# A nanobody against dihydroneopterin triphosphate 2'-epimerase

A methionine on a β-strand of dihydroneopterin triphosphate 2'-epimerase, from Gammaproteobacteria, offers a flexible, nonpolar side chain beside a helix bearing charged residues. This mixed surface is the site for a nanobody binder. All structures and binding outcomes here are computed estimates, and none has been tested by experiment.

Target sequence: MSQPDAIIRIKNLRLRTFIGIKEEEIANRQDVVVNVAIHYPADKARDSEDINDALNYRTITKRIISHLENGRFSLLEKLTQDVLNIACEHHWVTYAEVEIDKLHALRYADSVSMTMSWRR

Starting nanobody: EVQLVESGGGLVQPGGSLRLSCAASGRTDNIYFMGWYRQAPGKGRELVAGILAAGDRTGYADSVKGRFTISRDNAKNTLYLQMNSLRPEDTAVYYCAFVFSSKSGSYVRLRIYWGQGTLVTVSS

Here is the predicted structure of the unmutated complex.
């Protein structure tokens, strides 16, 4: 009998990073919102013998925060791919999706967002 | 919808060159970004080179600057990657991507479309 996937969601992680090519964007950190969904087989946590080998959302979150806070990015396309790579790194992951909103990108819009996904 | 067809991959010796092509068909309005990504075995997918449609601004990963050149032909809806001075670490499956913008209420959404990939192998 097949096991359904479990899903970890990191919702509305608000961070500040350098993102963009405009002079003010290079000089000033900007607000972004990160949403991550990570799918993995539900039985992996139950069957794991090593808790340190387990998929850990706290570790994933810390790595995303560190990457964005210590980085400088020109393109939302690269930033989103970088975060997706972090989300997909653990060998249990079968599917991941990342959406990043750049909140102050347009005067009359709430955000510009990019969504990327990966499937094993 | 949008279909992307890559070509130009293959086996080449270190120091050699290849030119990748990506032909887009279907709807081509509201293009925001076009780019080449690559994924080596056991590694995450990385952006190699891209063109922001506004102003034709190009950008490159540090690992390929000075060796790779991205370009496009708007009349043919084709994206190119000229890869010179190839190294074994450039071995990967290369994917083209087109990103389109659309409005959804007060949001602008960027939707990415992928080609199926073309293998580049750099070895003696």
């Amino acid at each position: 009998m097949s096991q359904p996937d479990a899903i970890i969601r990191i919702k509305n992680l608000r961070l500040r990073t350098f993102i963009g090519i405009k002079e003010e964007e290079i000089a000033n950190r900007q607000d972004v919102v990160v949403n991550v969904a990570i799918h993995y087989p539900a039985d992996k946590a139950r069957d794991s013998e090593d808790i340190n080998d387990a998929l850990n959302y706290r570790t994933i979150t810390k790595r995303i925060i560190s990457h964005l806070e210590n980085g400088r990015f020109s393109l939302l396309e690269k930033l989103t791919q970088d975060v997706l790579n972090i989300a997909c790194e653990h060998h249990w992951v079968t599917y991941a999706e990342v959406e990043i909103d750049k909140l102050h990108a347009l005067r009359y819009a709430d955000s510009v967002s990019m969504t990327m996904s990966w499937r094993r | 919808e949008v279909q992307l067809v890559e070509s130009g991959g293959g086996l080449v010796q270190p120091g050699g060159s290849l030119r990748l092509s990506c032909a887009a068909s279907g709807r081509t309005d509201n293009i925001y970004f076009m780019g080449w990504y690559r994924q080596a075995p056991g590694k995450g997918r990385e952006l190699v080179a891209g063109i922001l449609a506004a102003g034709d601004r190009t950008g490159y990963a540090d690992s390929v600057k000075g060796r790779f050149t991205i370009s496009r032909d708007n009349a043919k809806n084709t994206l190119y990657l000229q890869m010179n001075s190839l190294r074994p670490e450039d071995t990967a499956v290369y994917y083209c991507a087109f990103v389109f913008s659309s409005k959804s209420g007060s949001y602008v959404r960027l939707r990415i479309y992928w080609g199926q990939g073309t293998l580049v192998t750099v070895s003696s």

Numbering is sequential along each chain and follows no antibody scheme. The methionine is target Met114, touched by Val99 and Leu110 of the binder's CDR3 loop. That loop also pairs its backbone with the target from Asp110 to Ser113. Binder CDR1 and CDR2 lie near target Leu75, while framework residues meet the helix at target Lys78 and Gln81.

Each step modifies the reference, the best design so far, and is compared with it.

## Step 1: S104R and V108A

Swapping in S104R and V108A gives a far poorer predicted binder. In CDR3, Ser104 has no steady target contact, whereas Val108 rests against target Leu106 and Val112 and pairs its backbone with Ser111 and Ser113. The variant has no reliable pose. Alanine may leave that nonpolar patch underfilled, although the arginine could also contribute.

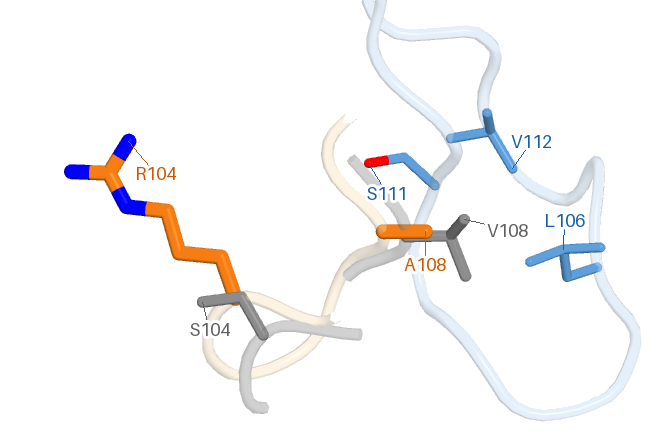
Binder swaps V108A and S104R, with old side chains in gray, new ones in orange, and target Leu106, Ser111 and Val112 in blue. Here and below, any dashes link polar atoms that lie close in one sampled model; some don't hold up in repeat predictions, and the text doesn't count them.

## Step 2: F33R and L110I

The pair F33R and L110I ranks far worse. Binder Phe33 in CDR1 covers target Leu75 and Glu77, and binder Leu110 lies along target Val112 to Met114. Either the lost ring or isoleucine's branching next to the backbone could spoil the fit, but the modeled complex is too uncertain to tell.

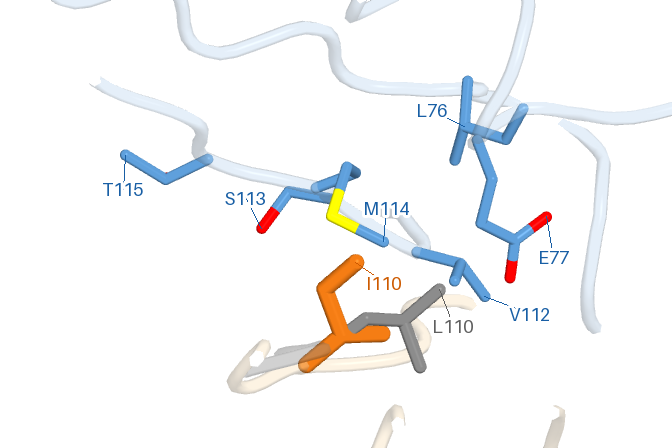
Binder L110I, overlaid on the earlier design's pose, near target Leu76, Val112 and Met114.

## Step 3: S101A and Y107K

Together, S101A and Y107K are predicted to boost binding, and both CDR3 swaps enter the reference. Binder Tyr107 leans on target Asp110, whereas the lysine forms a salt bridge with target Asp101. Binder position 101 has no steady contact before or after.

In the framework, Tyr37 gains a hydrogen bond to the backbone of target Glu77, and Arg45 loses its backbone hydrogen bond to target Gln81. The new charge pair is a plausible source of the gain, although the swaps are not separated here.

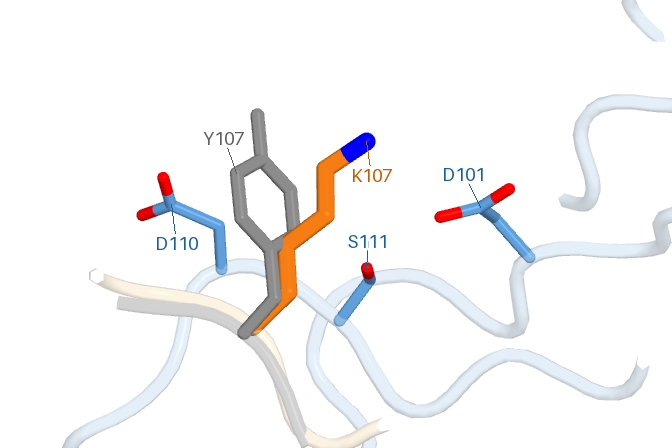
Binder Y107K with target Asp101, Asp110 and Ser111.

## Step 4: I31T

The calculation favors I31T, which is carried forward. This CDR1 position makes no steady target contact with either side chain, so contacts do not explain the benefit of the smaller, more polar threonine.

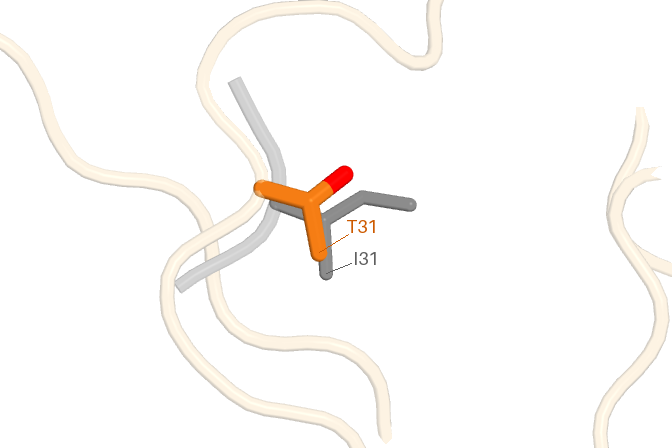
Binder I31T, with no target residue close enough to draw.

## Step 5: S106T and L110V

Combining S106T with L110V is predicted to diminish binding sharply. Binder Ser106 hydrogen-bonds to target Asp110 through both backbone and side chain, and binder Leu110 sits against the target strand. No dependable pose remains. Threonine's extra methyl might crowd the polar contact, or valine might fall short of target Met114.

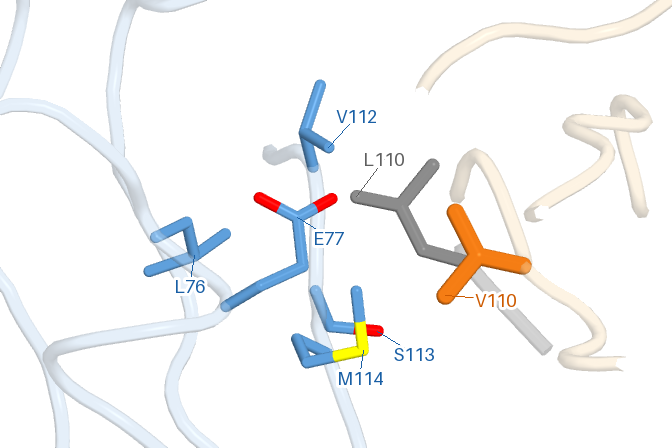
Binder L110V beside target Val112, Ser113 and Met114.

## Step 6: Y32S

With Y32S, the design ranks about the same, and the reference stands. Binder Tyr32 by now only grazes target Glu77, and serine makes no lasting contact. The ring appears dispensable at this edge of CDR1.

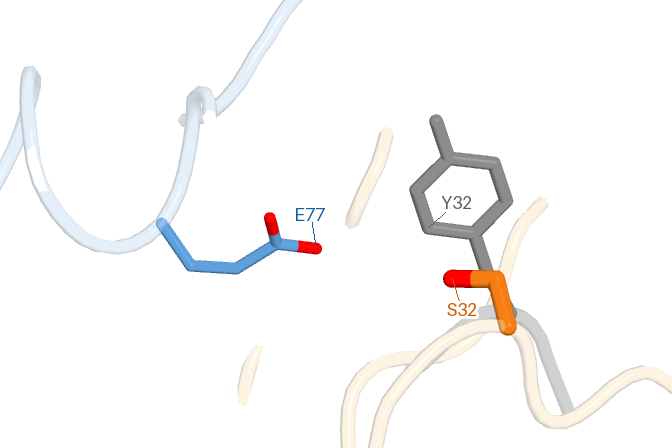
Binder Y32S near target Glu77.

## Step 7: F33M and V108A

F33M with V108A is strongly disfavored by the calculation. The binder gives up its ring over target Leu75 and Glu77 and shortens the side chain facing target Leu106 and Val112. It can no longer be placed with confidence. A second large loss involving V108A casts suspicion on alanine without isolating it.

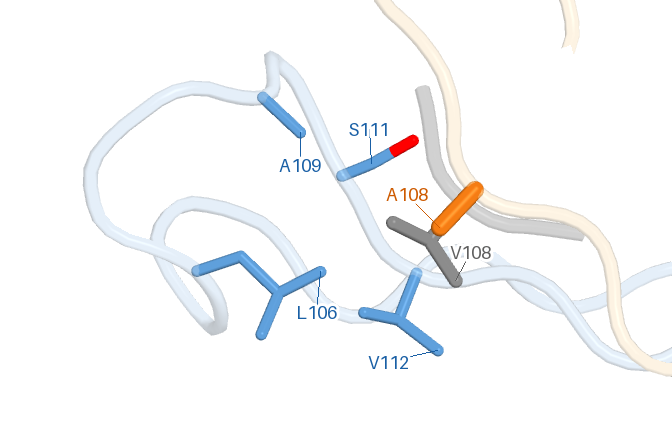
Binder V108A among target Leu106, Ala109, Ser111 and Val112.

## Step 8: L52I and I112T

The variant carrying L52I and I112T is a much poorer predicted binder. In the reference, CDR2 Leu52 touches target Leu75, and CDR3 Ile112 meets target Met114 and Met116. A hydroxyl may suit those methionines badly, but the new pose is unresolved and the reshaped CDR2 side chain could matter too.

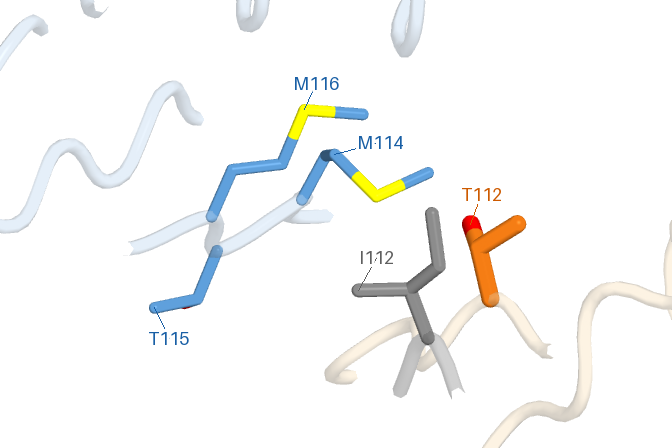
Binder I112T beside target Met114, Thr115 and Met116.

## Step 9: L52F and S106T

Introducing L52F and S106T makes the design rank far worse. A bulky ring replaces the binder leucine at target Leu75, and a branched residue replaces the serine at target Asp110. No convincing complex emerges. As in step 5, threonine may disturb the local hydrogen bonds, though again it has a companion swap.

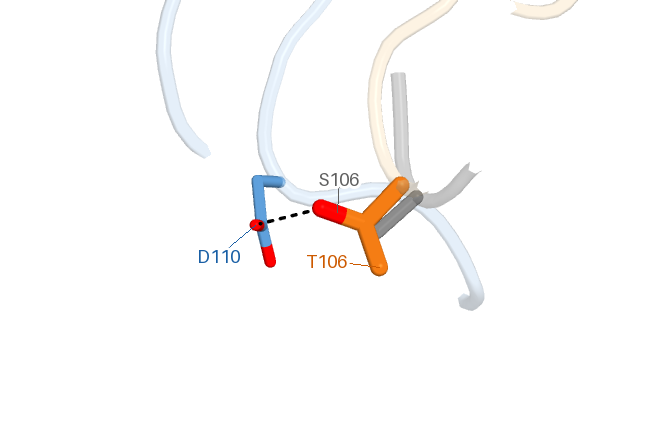
Binder S106T with target Asp110.

## Step 10: F33N and K107N

The calculation disfavors F33N paired with K107N. Binder Asn33 hydrogen-bonds to target Glu77 in place of the ring's packing, and binder Asn107 trades the salt bridge for a hydrogen bond to target Ser111.

Elsewhere, binder Val99 gains contact with target Glu77, but binder Tyr37, Arg109 and Ile112 lose their links to target Glu77, Glu99 and Met114, respectively. The new hydrogen bonds apparently do not repay the lost packing and charge pairing.

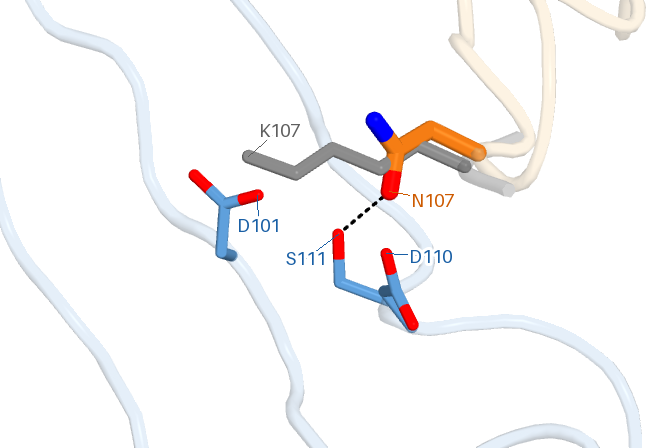
Binder K107N with target Asp101, Asp110 and Ser111.

## Step 11: R109K

R109K leaves predicted binding essentially unchanged and is not kept. Arg109 in CDR3 forms a salt bridge with target Glu99, whereas lysine merely brushes target Ser113. This bridge seems to add little, as is common when water competes for the charges.

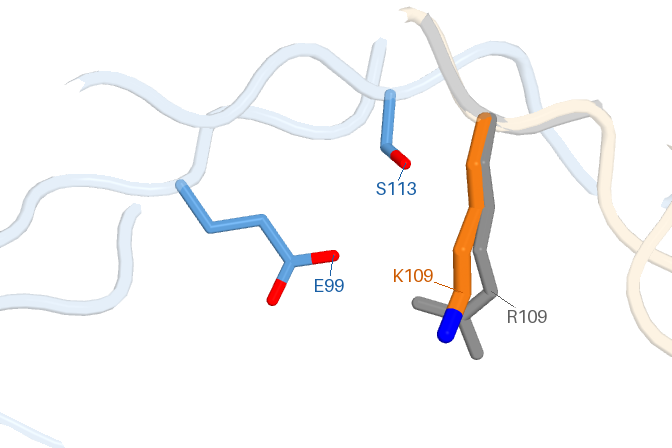
Binder R109K near target Glu99 and Ser113.

## Step 12: V99I

The single swap V99I ranks far worse. Binder Val99 nestles against target Met114, and the isoleucine variant has no trustworthy pose. Since the change adds just one methylene group, the result suggests very little spare room.

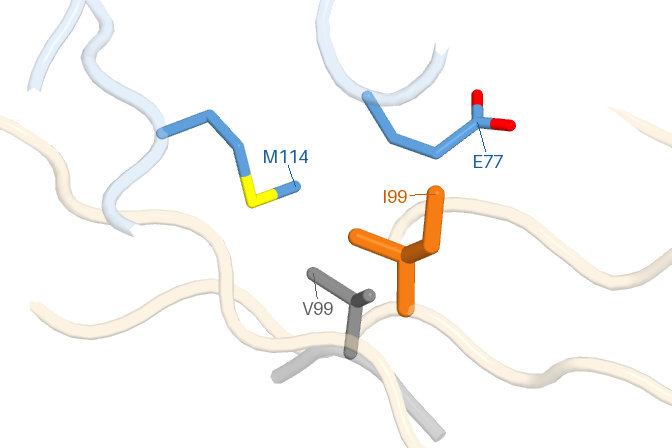
Binder V99I with target Glu77 and Met114.

## Step 13: I112L

I112L is predicted to diminish binding greatly. Binder Ile112 spans target Met114 and Met116, and with leucine the placement of the nanobody becomes uncertain. The two side chains are nonpolar isomers, so shape or backbone preference probably matters in this reference.

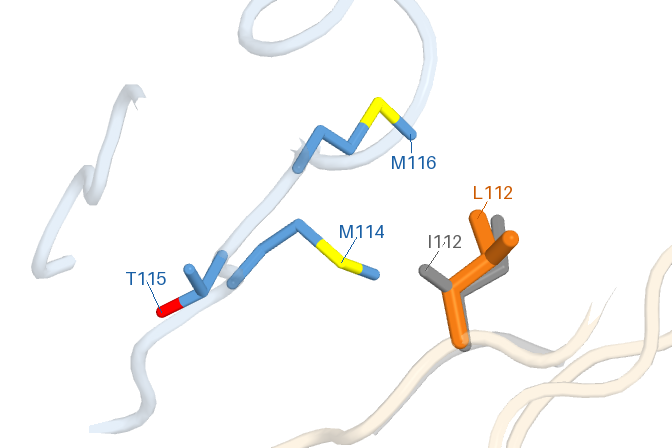
Binder I112L beside target Met114, Thr115 and Met116.

## Step 14: Y32T and R111E

Y32T and R111E yield a better predicted binder, which becomes the reference. Binder Thr32 skims target Glu77 as tyrosine does, and CDR3 position 111 has no steady contact with either charge. Binder Ile112 even loses touch with target Met114. The contacts do not account for the gain, and neither swap can be credited alone.

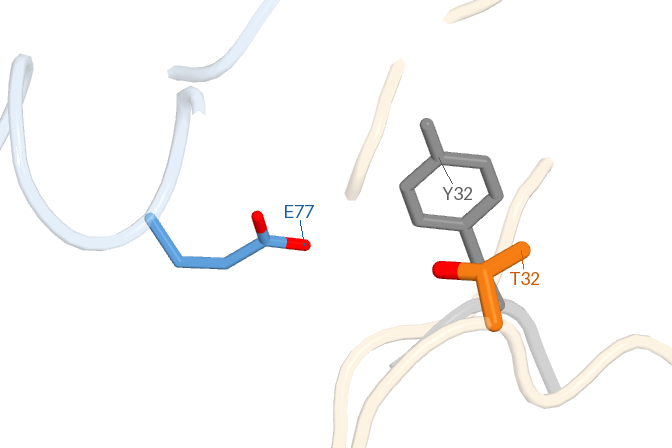
Binder Y32T near target Glu77.

## Step 15: F33N and L110Y

F33N combined with L110Y is heavily disfavored by the calculation. Binder Phe33 now rests on target Glu77 alone, while binder Leu110 still lines the target strand. The variant has no well-defined pose. Because a pose survives F33N in step 10, the bulky tyrosine is the likelier cause, although the backgrounds differ.

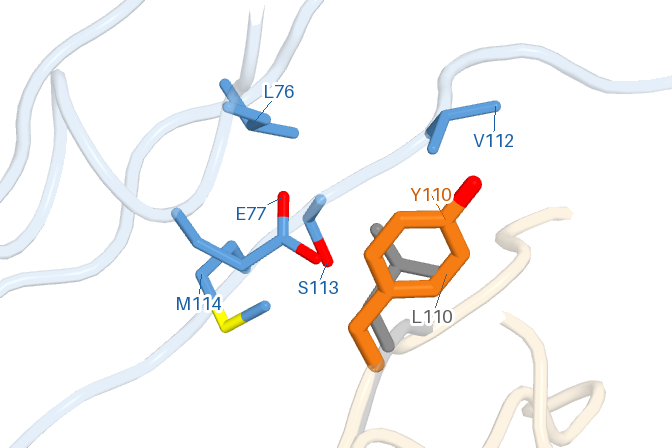
Binder L110Y among target Leu76, Glu77, Val112 and Met114.

## Step 16: V108P

With V108P, the nanobody ranks far worse. Binder Val108 supplies both nonpolar packing and backbone hydrogen bonds to target Ser111 and Ser113. Proline lacks an amide hydrogen and constrains the chain, so it probably disrupts strand pairing, though there is no reliable pose to confirm this.

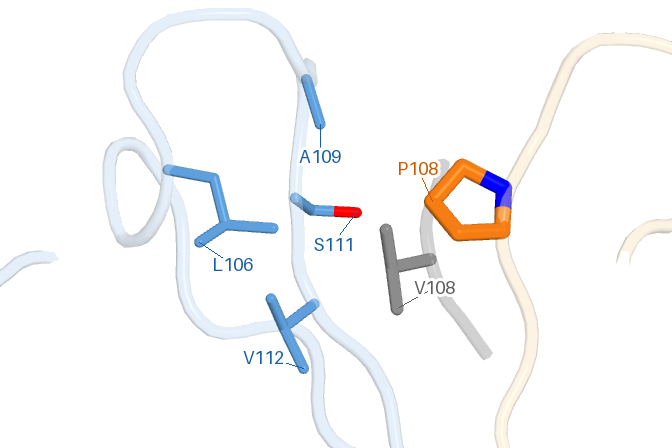
Binder V108P, overlaid on the earlier design's pose, near target Leu106, Ser111 and Val112.

## Step 17: K107Y and I112L

K107Y together with I112L gives a poorer predicted binder. Binder Tyr107 returns to target Asp110, giving up the salt bridge to Asp101, which is consistent with lysine helping in step 3. Binder Leu112 keeps the contact with target Met116. Leucine can therefore be accommodated, and its severe effect in step 13 seems to depend on the surrounding sequence.

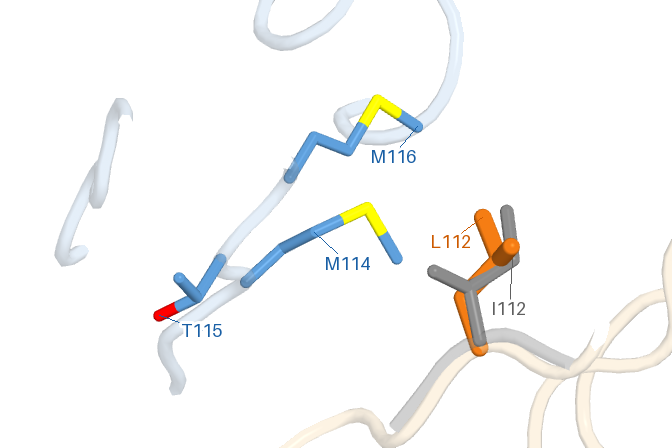
Binder I112L with target Met114, Thr115 and Met116.

## The design with I31T, Y32T, S101A, Y107K and R111E

The best design overall is the reference from step 14. It ranks far better than the start, and its interface is modeled with confidence.

Final nanobody: EVQLVESGGGLVQPGGSLRLSCAASGRTDNTTFMGWYRQAPGKGRELVAGILAAGDRTGYADSVKGRFTISRDNAKNTLYLQMNSLRPEDTAVYYCAFVFASKSGSKVRLEIYWGQGTLVTVSS

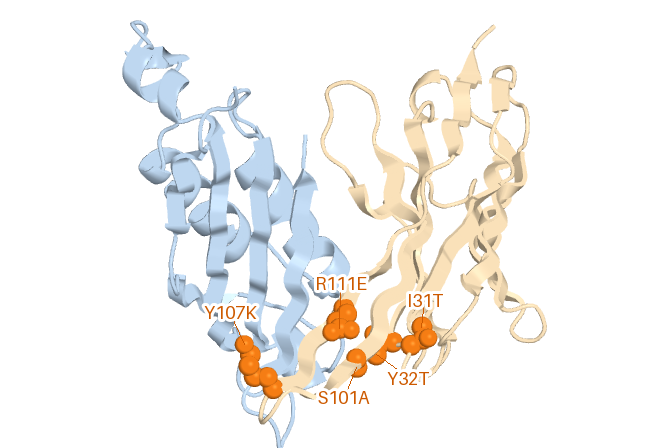
The whole final complex, with the target in pale blue, the binder in pale orange and side chains that differ from the start as orange spheres.

## What this target wants from a binder

The predictions favor a CDR3 that pairs with the target strand and presents closely fitted aliphatic side chains. Binder Val108 meets target Leu106 and Val112, binder Val99 and Leu110 meet target Met114, and binder Ile112 meets target Met116. Alongside them, the favored polar partners are binder Ser106 for target Asp110 and a positive Lys107 for target Asp101.

Around the helix, the best design retains binder Phe33 on target Glu77 and binder Leu52 on target Leu75, though neither is varied alone. Binder Tyr37, Arg45, Leu47 and Arg57 complete the interface but are never swapped. Small polar residues suit the peripheral binder positions 31 and 32.

The calculations argue against proline at binder position 108, extra bulk at 99 and, depending on context, leucine at 112. Paired swaps also caution against shrinking Val108, reshaping Leu110, branching Ser106 or making position 112 polar. Along this strand, even conservative swaps can carry a large predicted cost.